Substitutions in a nanobody against a GIY-YIG domain-containing protein

Our target is a bacterial GIY-YIG domain-containing protein, or possibly one domain of it.

Here is the target: MGYVYILKDENHQFYIGSTINVENRFKAHLNKQTQTTSRMRDIKLVLKQEYPNIQIARLIERRLKKMKRKDYIEKIIEDGYIKMAY

Here is the starting nanobody, numbered sequentially along its chain: EVQLVESGGGVVQPGGSLRLSCAASGFTISSGDAYWYRQAAGIERELIASIDDVDNISYVDSVKGRFTISRDNSENTMYLQMNSLRAEDTGLYYCAAQLSVSLDDDTEYWGQGTLVTVSS

Predicted complex (target, then binder):
Amino acid sequence: MGYVYILKDENHQFYIGSTINVENRFKAHLNKQTQTTSRMRDIKLVLKQEYPNIQIARLIERRLKKMKRKDYIEKIIEDGYIKMAY
Amino acid sequence: EVQLVESGGGVVQPGGSLRLSCAASGFTISSGDAYWYRQAAGIERELIASIDDVDNISYVDSVKGRFTISRDNSENTMYLQMNSLRAEDTGLYYCAAQLSVSLDDDTEYWGQGTLVTVSS
Repeated sequence: MGYVYILKDENHQFYIGSTINVENRFKAHLNKQTQTTSRMRDIKLVLKQEYPNIQIARLIERRLKKMKRKDYIEKIIEDGYIKMAY
Repeated sequence: EVQLVESGGGVVQPGGSLRLSCAASGFTISSGDAYWYRQAAGIERELIASIDDVDNISYVDSVKGRFTISRDNSENTMYLQMNSLRAEDTGLYYCAAQLSVSLDDDTEYWGQGTLVTVSS
């Protein structure tokens, strides 16, 4: 299994990532934020979506990043899922 | 300015081992996500291993238990230890890094690749 996840900070900046363990990865993001000055403050996990494997999850992550469209990311969050085919 | 340079490729017999290096310059390798990809003749480049900036590691099934990704932050270098090599592991191995995590700053860097040939 692989996952694509999206974080949002207090300045409405998004982080898109892929991982095999979202809870572990999110805890790591939180620990880094609380221990150092960070570019993203008060981060929240706003989306998690499962894919068959990490290769697919990484592909989706890269496609979302290449689009460079905050409005599309906001629609994904509103919908609660990523519609993108793979 | 920003550069990734792979090394350590070569010719090896089945069952053998190689250690690939990915030396980074112009940025700190541990400041983002880093990846190993490989490309065999006639197929698309495929992700095989990843390590993030807090040492979460993932592998594709075909290399689990045989390959180990690591990095040495004092040398600004990422490694791929490849054991129990098989003919199907033959290919061009690339390292890649992504430093930024925001939508507006998602630059991705690639090395030129190092060739691994597994043959008797």

Every structure and outcome we discuss is a computer prediction, with no laboratory measurement behind it.

We begin with Glu108Trp in the binder's CDR3 loop, where the glutamate forms salt bridges with target Arg58 and Arg62. According to the prediction, this variant binds worse than the running best, our starting design. It has no reliable pose, but losing the charge that pairs with those arginines is a plausible cause.

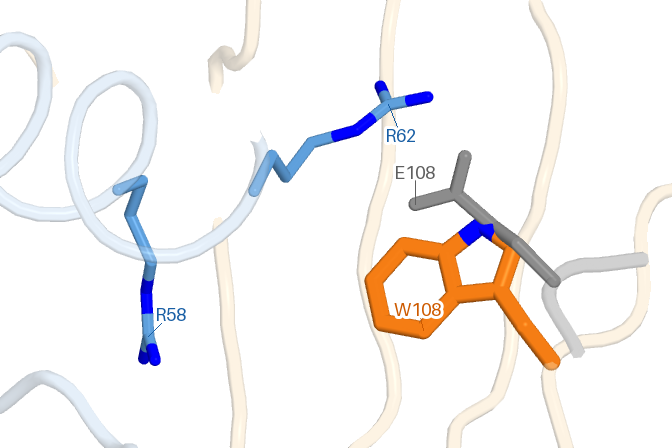
Glu108Trp beside target Arg58 and Arg62, with the old side chain gray, the new one orange and target residues blue. These views use one predicted model apiece and draw its polar contacts as dashes; a bond that most other predictions lack is treated as absent in the text.

Next is Asp33Phe in CDR1. This aspartate pairs with target Arg25 but also sits near the like-charged target Glu61. With the running best as the baseline, the substitution lowers predicted affinity. The new contacts are uncertain; perhaps the salt bridge is worth more than relief from repulsion.

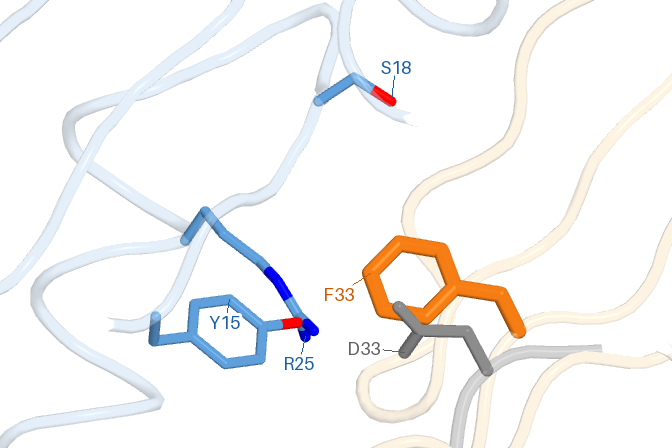
Asp33Phe with target Tyr15, Ser18 and Arg25.

Round three combines Asn56Asp/Leu103Ile. In CDR2, Asn56 grazes target Arg25 and Ala28. In CDR3, Leu103 hydrogen-bonds backbone to backbone with target Phe14 and rests against target Ile16, Lys70 and Ile73. With this pair, computed affinity falls. No clear pose emerges, and we cannot separate the two effects.

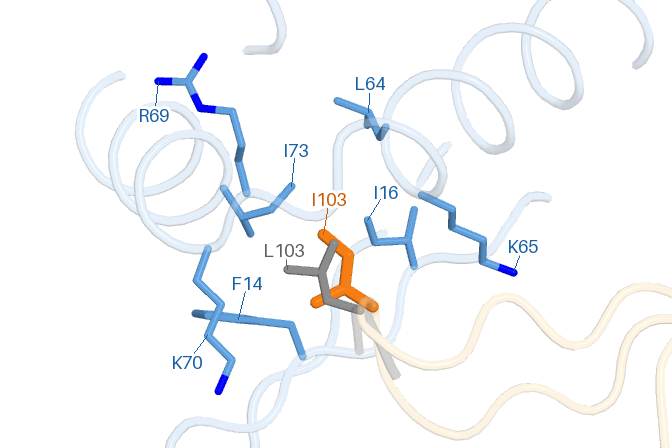
Leu103Ile among target Phe14, Ile16, Lys70 and Ile73.

Asp33Trp returns to the binder's partner for target Arg25. The variant is predicted to bind worse than the running best. Its placement is unresolved, but tryptophan, like phenylalanine, brings bulk and no negative charge, which may explain both results.

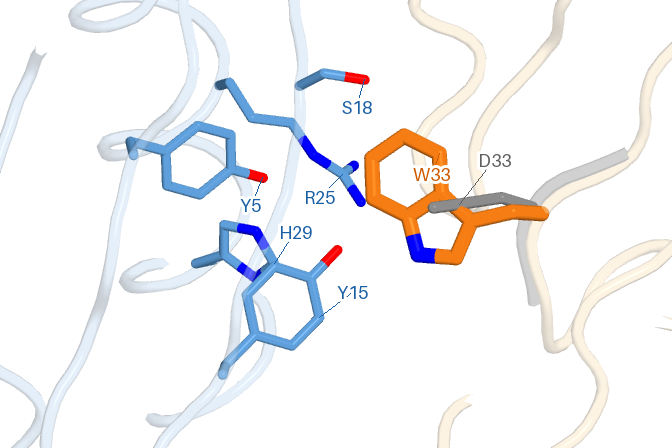
Asp33Trp laid onto the earlier design's pose, near target Tyr15, Arg25 and His29.

Now consider Gln98Tyr/Val101Ile in CDR3. Gln98 hydrogen-bonds to target Arg58, while Val101 brushes target Phe14, Tyr15 and Met40. Against the running best, the pair lowers modelled affinity. Both side chains grow, so crowding is possible, though we have no dependable structure to check.

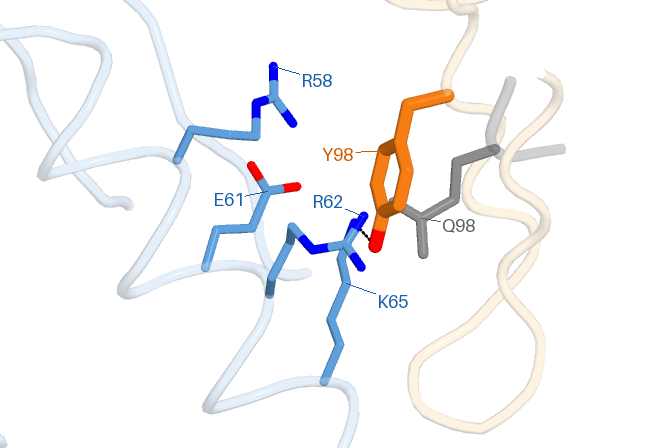
Gln98Tyr with target Arg58, Glu61, Arg62 and Lys65.

Glu108Tyr replaces the binder's acid facing target Arg58 and Arg62. With it, expected affinity falls. The geometry is uncertain, but a neutral hydroxyl is probably a poor substitute for a carboxylate beside these arginines.

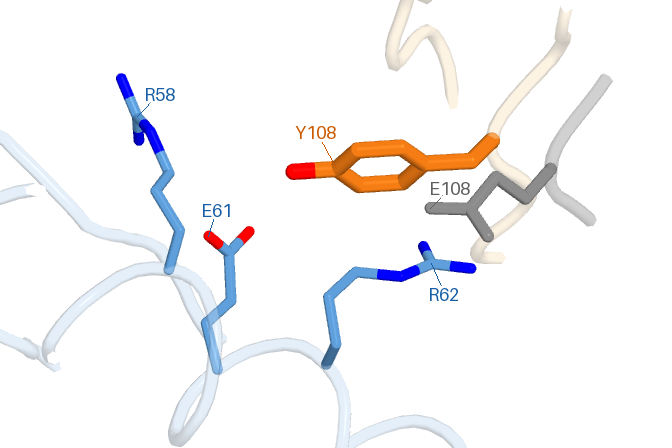
Glu108Tyr with target Arg58, Glu61 and Arg62.

Ser58Leu changes a CDR2 serine that lies at the edge of target Ile20 and Ile54. The prediction has this variant binding worse than the running best. Leucine might seem a natural neighbor for isoleucines, and without a trustworthy pose the result stays unexplained.

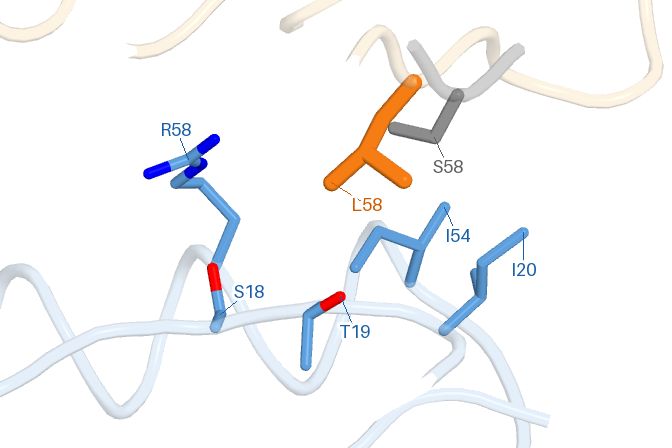
Ser58Leu near target Thr19, Ile20 and Ile54.

Asp33Tyr/Tyr35Phe alters CDR1, where Asp33 pairs with target Arg25 and Tyr35 both leans on and hydrogen-bonds to target Arg58. Relative to the running best, this lowers predicted affinity. We cannot place the new side chains confidently. Each substitution removes a group that bonded to an arginine, so either could be responsible.

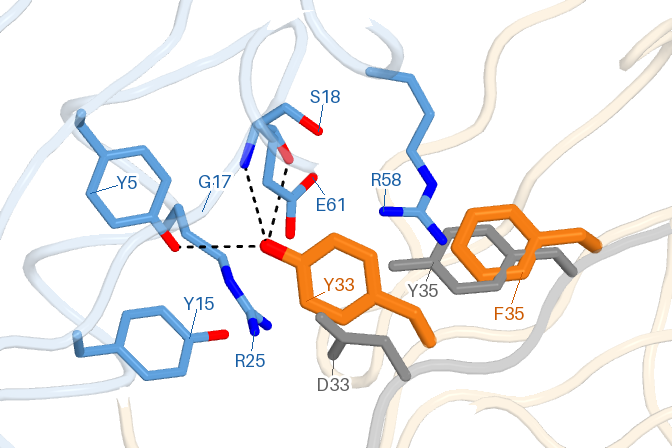
Asp33Tyr/Tyr35Phe with target Tyr15, Arg25, Arg58 and Glu61.

In Val101Ile/Glu108Ser, we change the valine skirting target Phe14, Tyr15 and Met40, and the glutamate bridging target Arg58 and Arg62. Computed affinity falls, and the pose is unsettled. Serine is small, which points toward lost charge as the common problem at binder position 108, although the isoleucine may contribute.

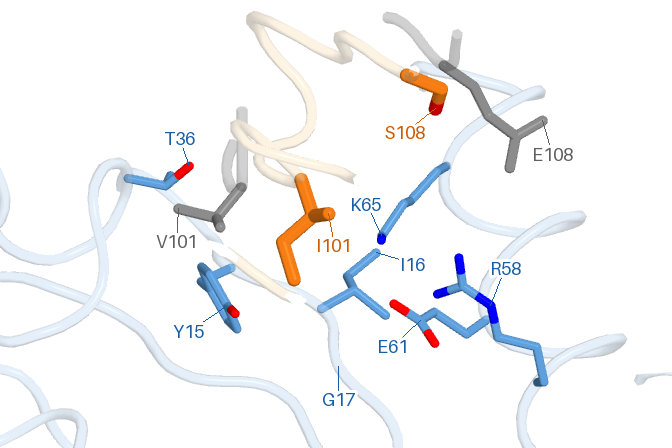
Val101Ile/Glu108Ser with target Tyr15, Ile16, Arg58 and Lys65.

Tyr59Leu replaces a CDR2 tyrosine that only just reaches target Ile54. This variant is predicted to bind about as well as the running best, and is not kept. Leucine makes no lasting target contact, and the shifts elsewhere are small, suggesting that this position contributes little.

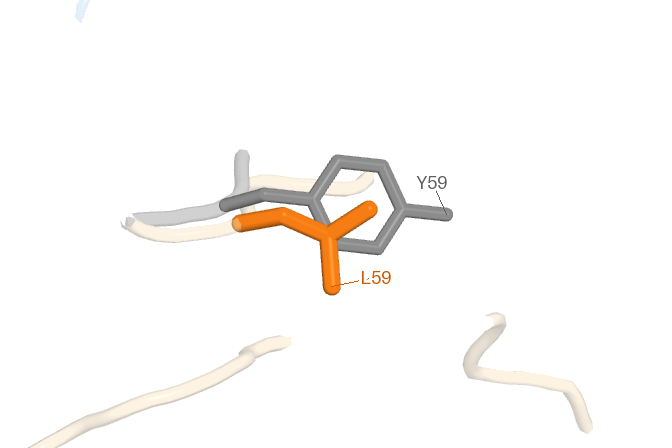
Tyr59Leu, with no target residue close enough to draw.

Ser58Asp/Glu108Lys changes the binder's serine near target Ile20 and Ile54, together with its glutamate paired with target Arg58 and Arg62. Compared with the running best, this lowers expected affinity. No firm pose results. Lysine would plausibly repel the arginines, but its effect is not isolated.

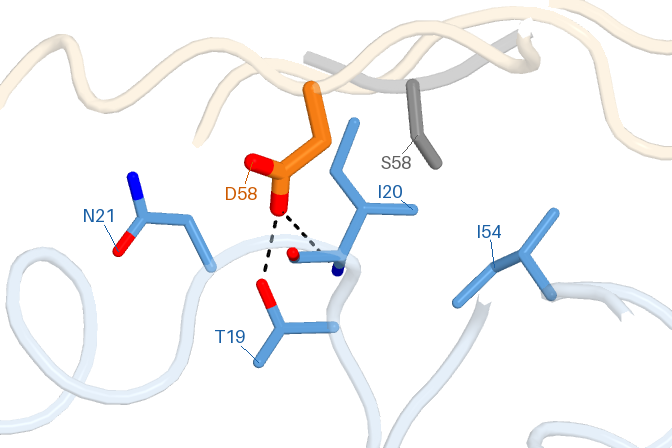
Ser58Asp near target Thr19, Ile20, Asn21 and Ile54.

Leu103Gln changes the leucine that bonds to the backbone of target Phe14 and nestles against target Ile16, Lys70 and Ile73. Modelled affinity falls. The new arrangement is unclear, but a polar amide probably suits this largely hydrophobic patch less well.

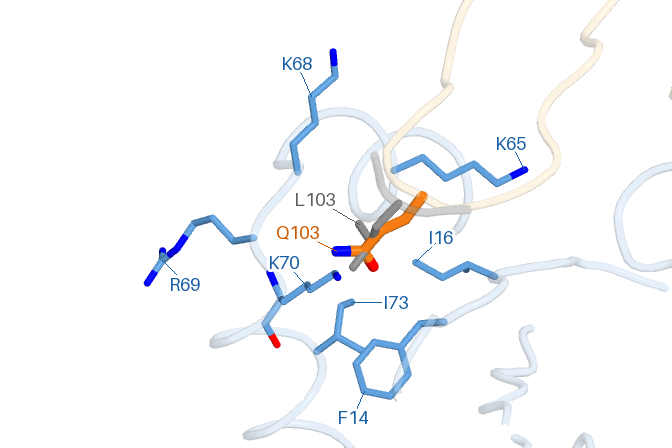
Leu103Gln among target Phe14, Ile16, Lys70 and Ile73.

Gln98Tyr now comes alone, replacing the glutamine that hydrogen-bonds to target Arg58. According to the prediction, it binds worse than the running best, still our starting design. So tyrosine is unfavorable even without Val101Ile. Its ring may be too large here, though no reliable pose confirms that.

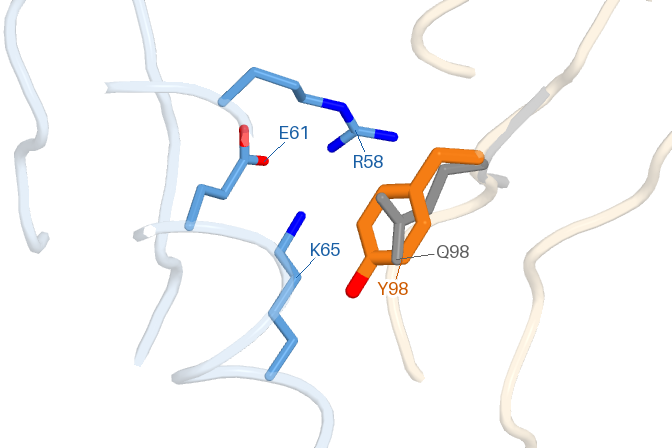
Gln98Tyr laid onto the earlier design's pose, with target Arg58, Glu61 and Lys65.

Gln98Asp/Val101Leu revisits that partner of target Arg58, along with the valine loosely touching target Phe14, Tyr15 and Met40. With the running best as the baseline, the pair raises predicted affinity, and we carry both forward. Asp98 forms salt bridges with target Arg58 and Lys65, despite nearby target Glu61, and Leu101 rests on target Arg39. Binder Ser100 and Leu103 also gain contact with target Lys65. Charge pairing is an attractive explanation, but neither substitution can take the credit alone.

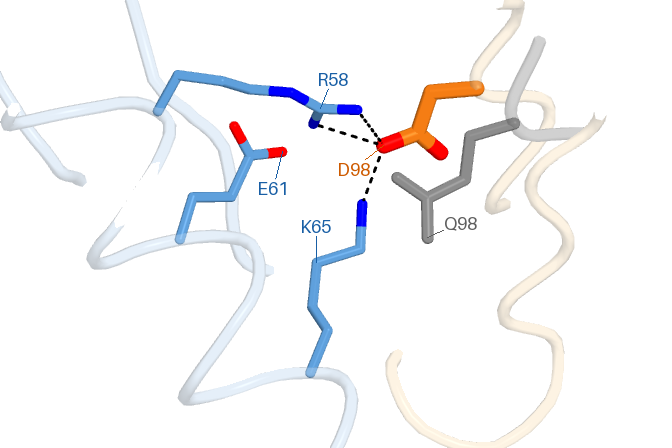
Gln98Asp with target Arg58, Glu61 and Lys65.

Ser102Pro/Asp105Asn stays in CDR3. Ser102 skims target Gln13, Phe14, Tyr15 and Met40, and Asp105 now has a salt bridge with target Arg39. With this pair, computed affinity falls. Pro102 remains peripheral, while Asn105 loses the bridge and merely brushes target Lys68. Among other shifts, binder Leu101 also leaves Arg39. Losing hold of that arginine may be the cost, though proline could also constrain the loop unfavorably.

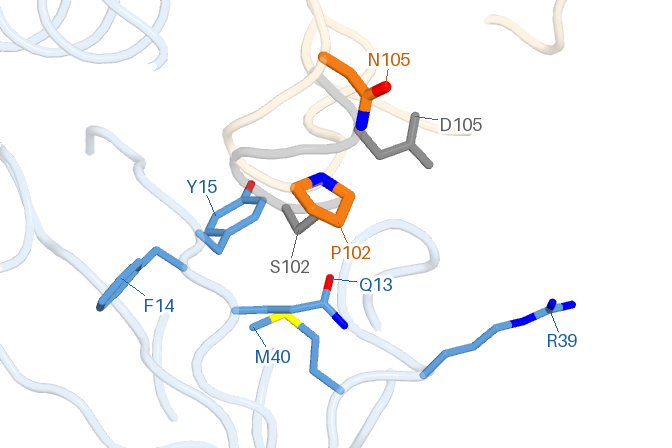
Ser102Pro/Asp105Asn with target Gln13, Phe14, Tyr15, Arg39 and Met40.

Asp53Phe replaces a CDR2 aspartate that forms salt bridges with target Arg25 and Lys32. The variant is predicted to bind better than the running best, and takes its place. The ring lies against target Arg25, Ala28, His29 and Lys32. Arginine and lysine have long hydrocarbon stems, so covering this helix face probably repays the lost bridges, especially as binder Asp33 and Asp52 still pair with Arg25.

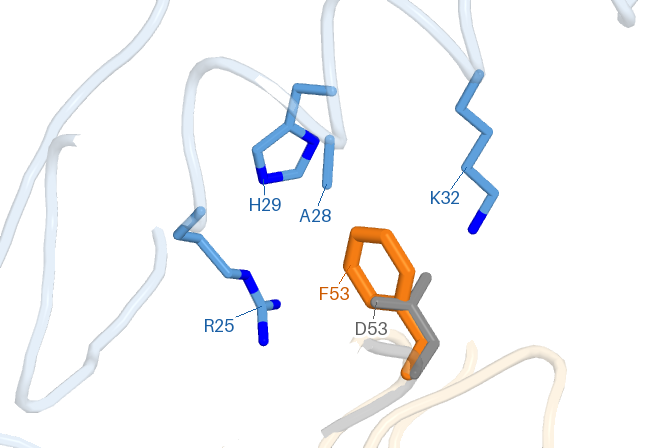
Asp53Phe with target Arg25, Ala28, His29 and Lys32.

Tyr35Arg changes the CDR1 tyrosine that lies against target Arg58 and hydrogen-bonds to it. Against the running best, it lowers predicted affinity sharply. The new arginine still touches Arg58, but the hydrogen bond gives way to neighboring positive charges, whose repulsion is the likely cause. Binder Ser100 also loses its bond to target Lys65, and Leu103 its contact with target Lys70.

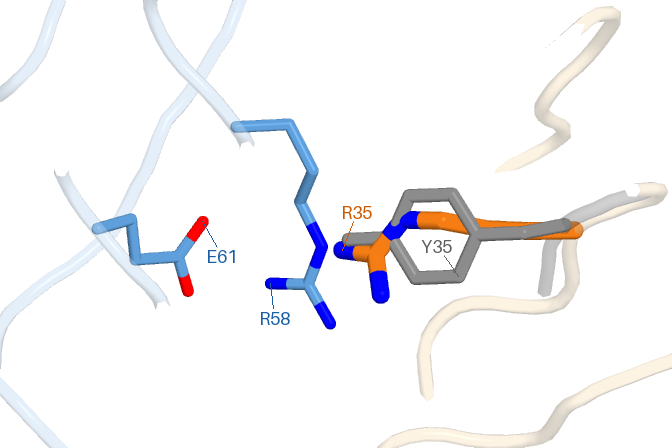
Tyr35Arg with target Arg58 and Glu61.

Ser100Asn replaces the CDR3 serine hydrogen-bonded to target Lys65. With it, expected affinity falls. Asn100 instead meets target Tyr15 and makes a backbone hydrogen bond with target Thr36, while binder Asp106 loses its packing and salt bridge with Lys65. The new contacts apparently do not make up for loosening the network around that lysine.

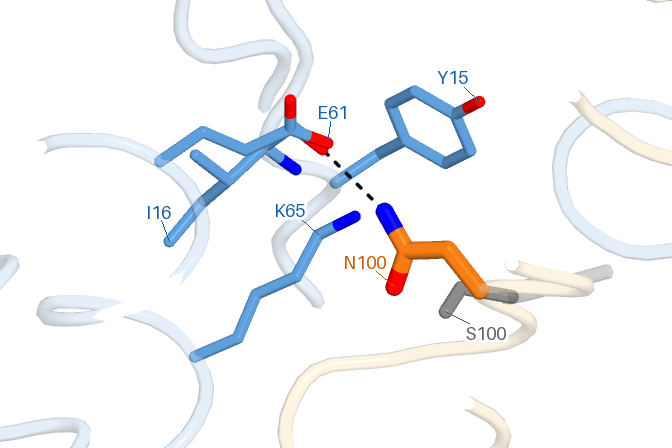
Ser100Asn with target Tyr15, Ile16, Glu61 and Lys65.

Asp52Glu lengthens a CDR2 acid that pairs with target Arg25. According to the prediction, this variant binds far better than the running best, and we keep it. Glu52 retains the salt bridge, touches and hydrogen-bonds to target Thr19, and bonds to the backbone of target Ile20. Binder Asn56 also settles against Ile20. The extra reach seems to outweigh the hydrogen bonds that framework Tyr37 and Leu47 lose with target Arg58 and Gln55, respectively.

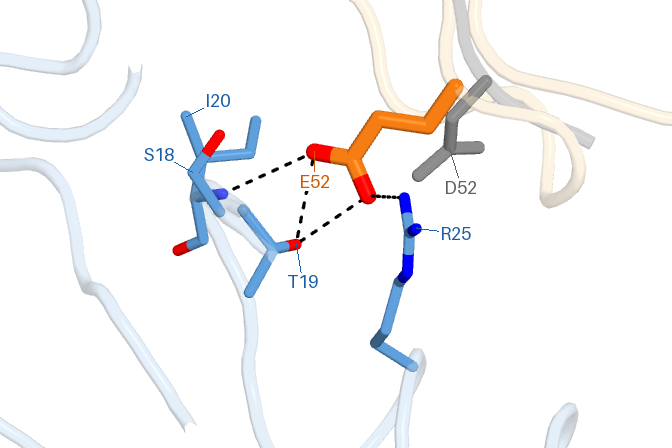
Asp52Glu with target Ser18, Thr19, Ile20 and Arg25.

The best design overall carries Asp52Glu/Asp53Phe/Gln98Asp/Val101Leu. Its interface is modelled with confidence, and it is predicted to bind far better than the start.

Here is its sequence: EVQLVESGGGVVQPGGSLRLSCAASGFTISSGDAYWYRQAAGIERELIASIEFVDNISYVDSVKGRFTISRDNSENTMYLQMNSLRAEDTGLYYCAADLSLSLDDDTEYWGQGTLVTVSS

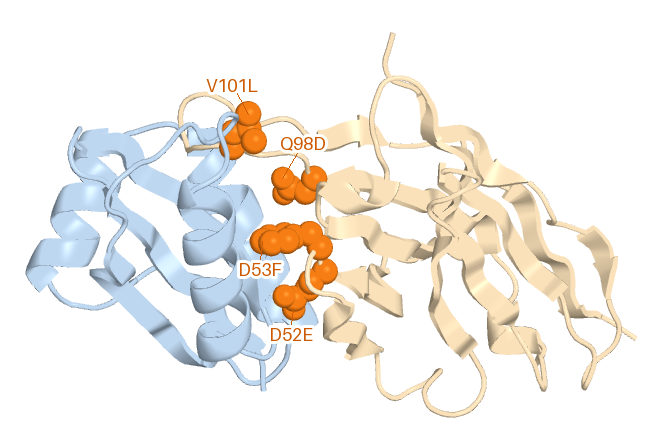
The whole final complex, with the target pale blue, the binder pale orange and side chains that differ from the start as orange spheres.

So what does this target want? The predictions favor binder acids facing its basic residues: Asp33 and Glu52 at target Arg25, and Glu108 at target Arg58 and Arg62. At position 52, they prefer the longer acid, which also reaches target Thr19 and Ile20. Asp98, at target Arg58 and Lys65, is favored jointly with Leu101, at target Arg39. Binder Asp104, Asp105 and Asp106 extend the charge pairing to target Lys70, Arg39 and Lys65, respectively.

Alongside those charges, the predictions favor an aromatic Phe53 on the target helix, Tyr35 against target Arg58, a small polar Ser100 at target Lys65, and a hydrophobic Leu103 beside target Phe14. In the binder, they argue against aromatics at 33, 98 and 108, arginine at 35, leucine at 58, asparagine at 100 and glutamine at 103.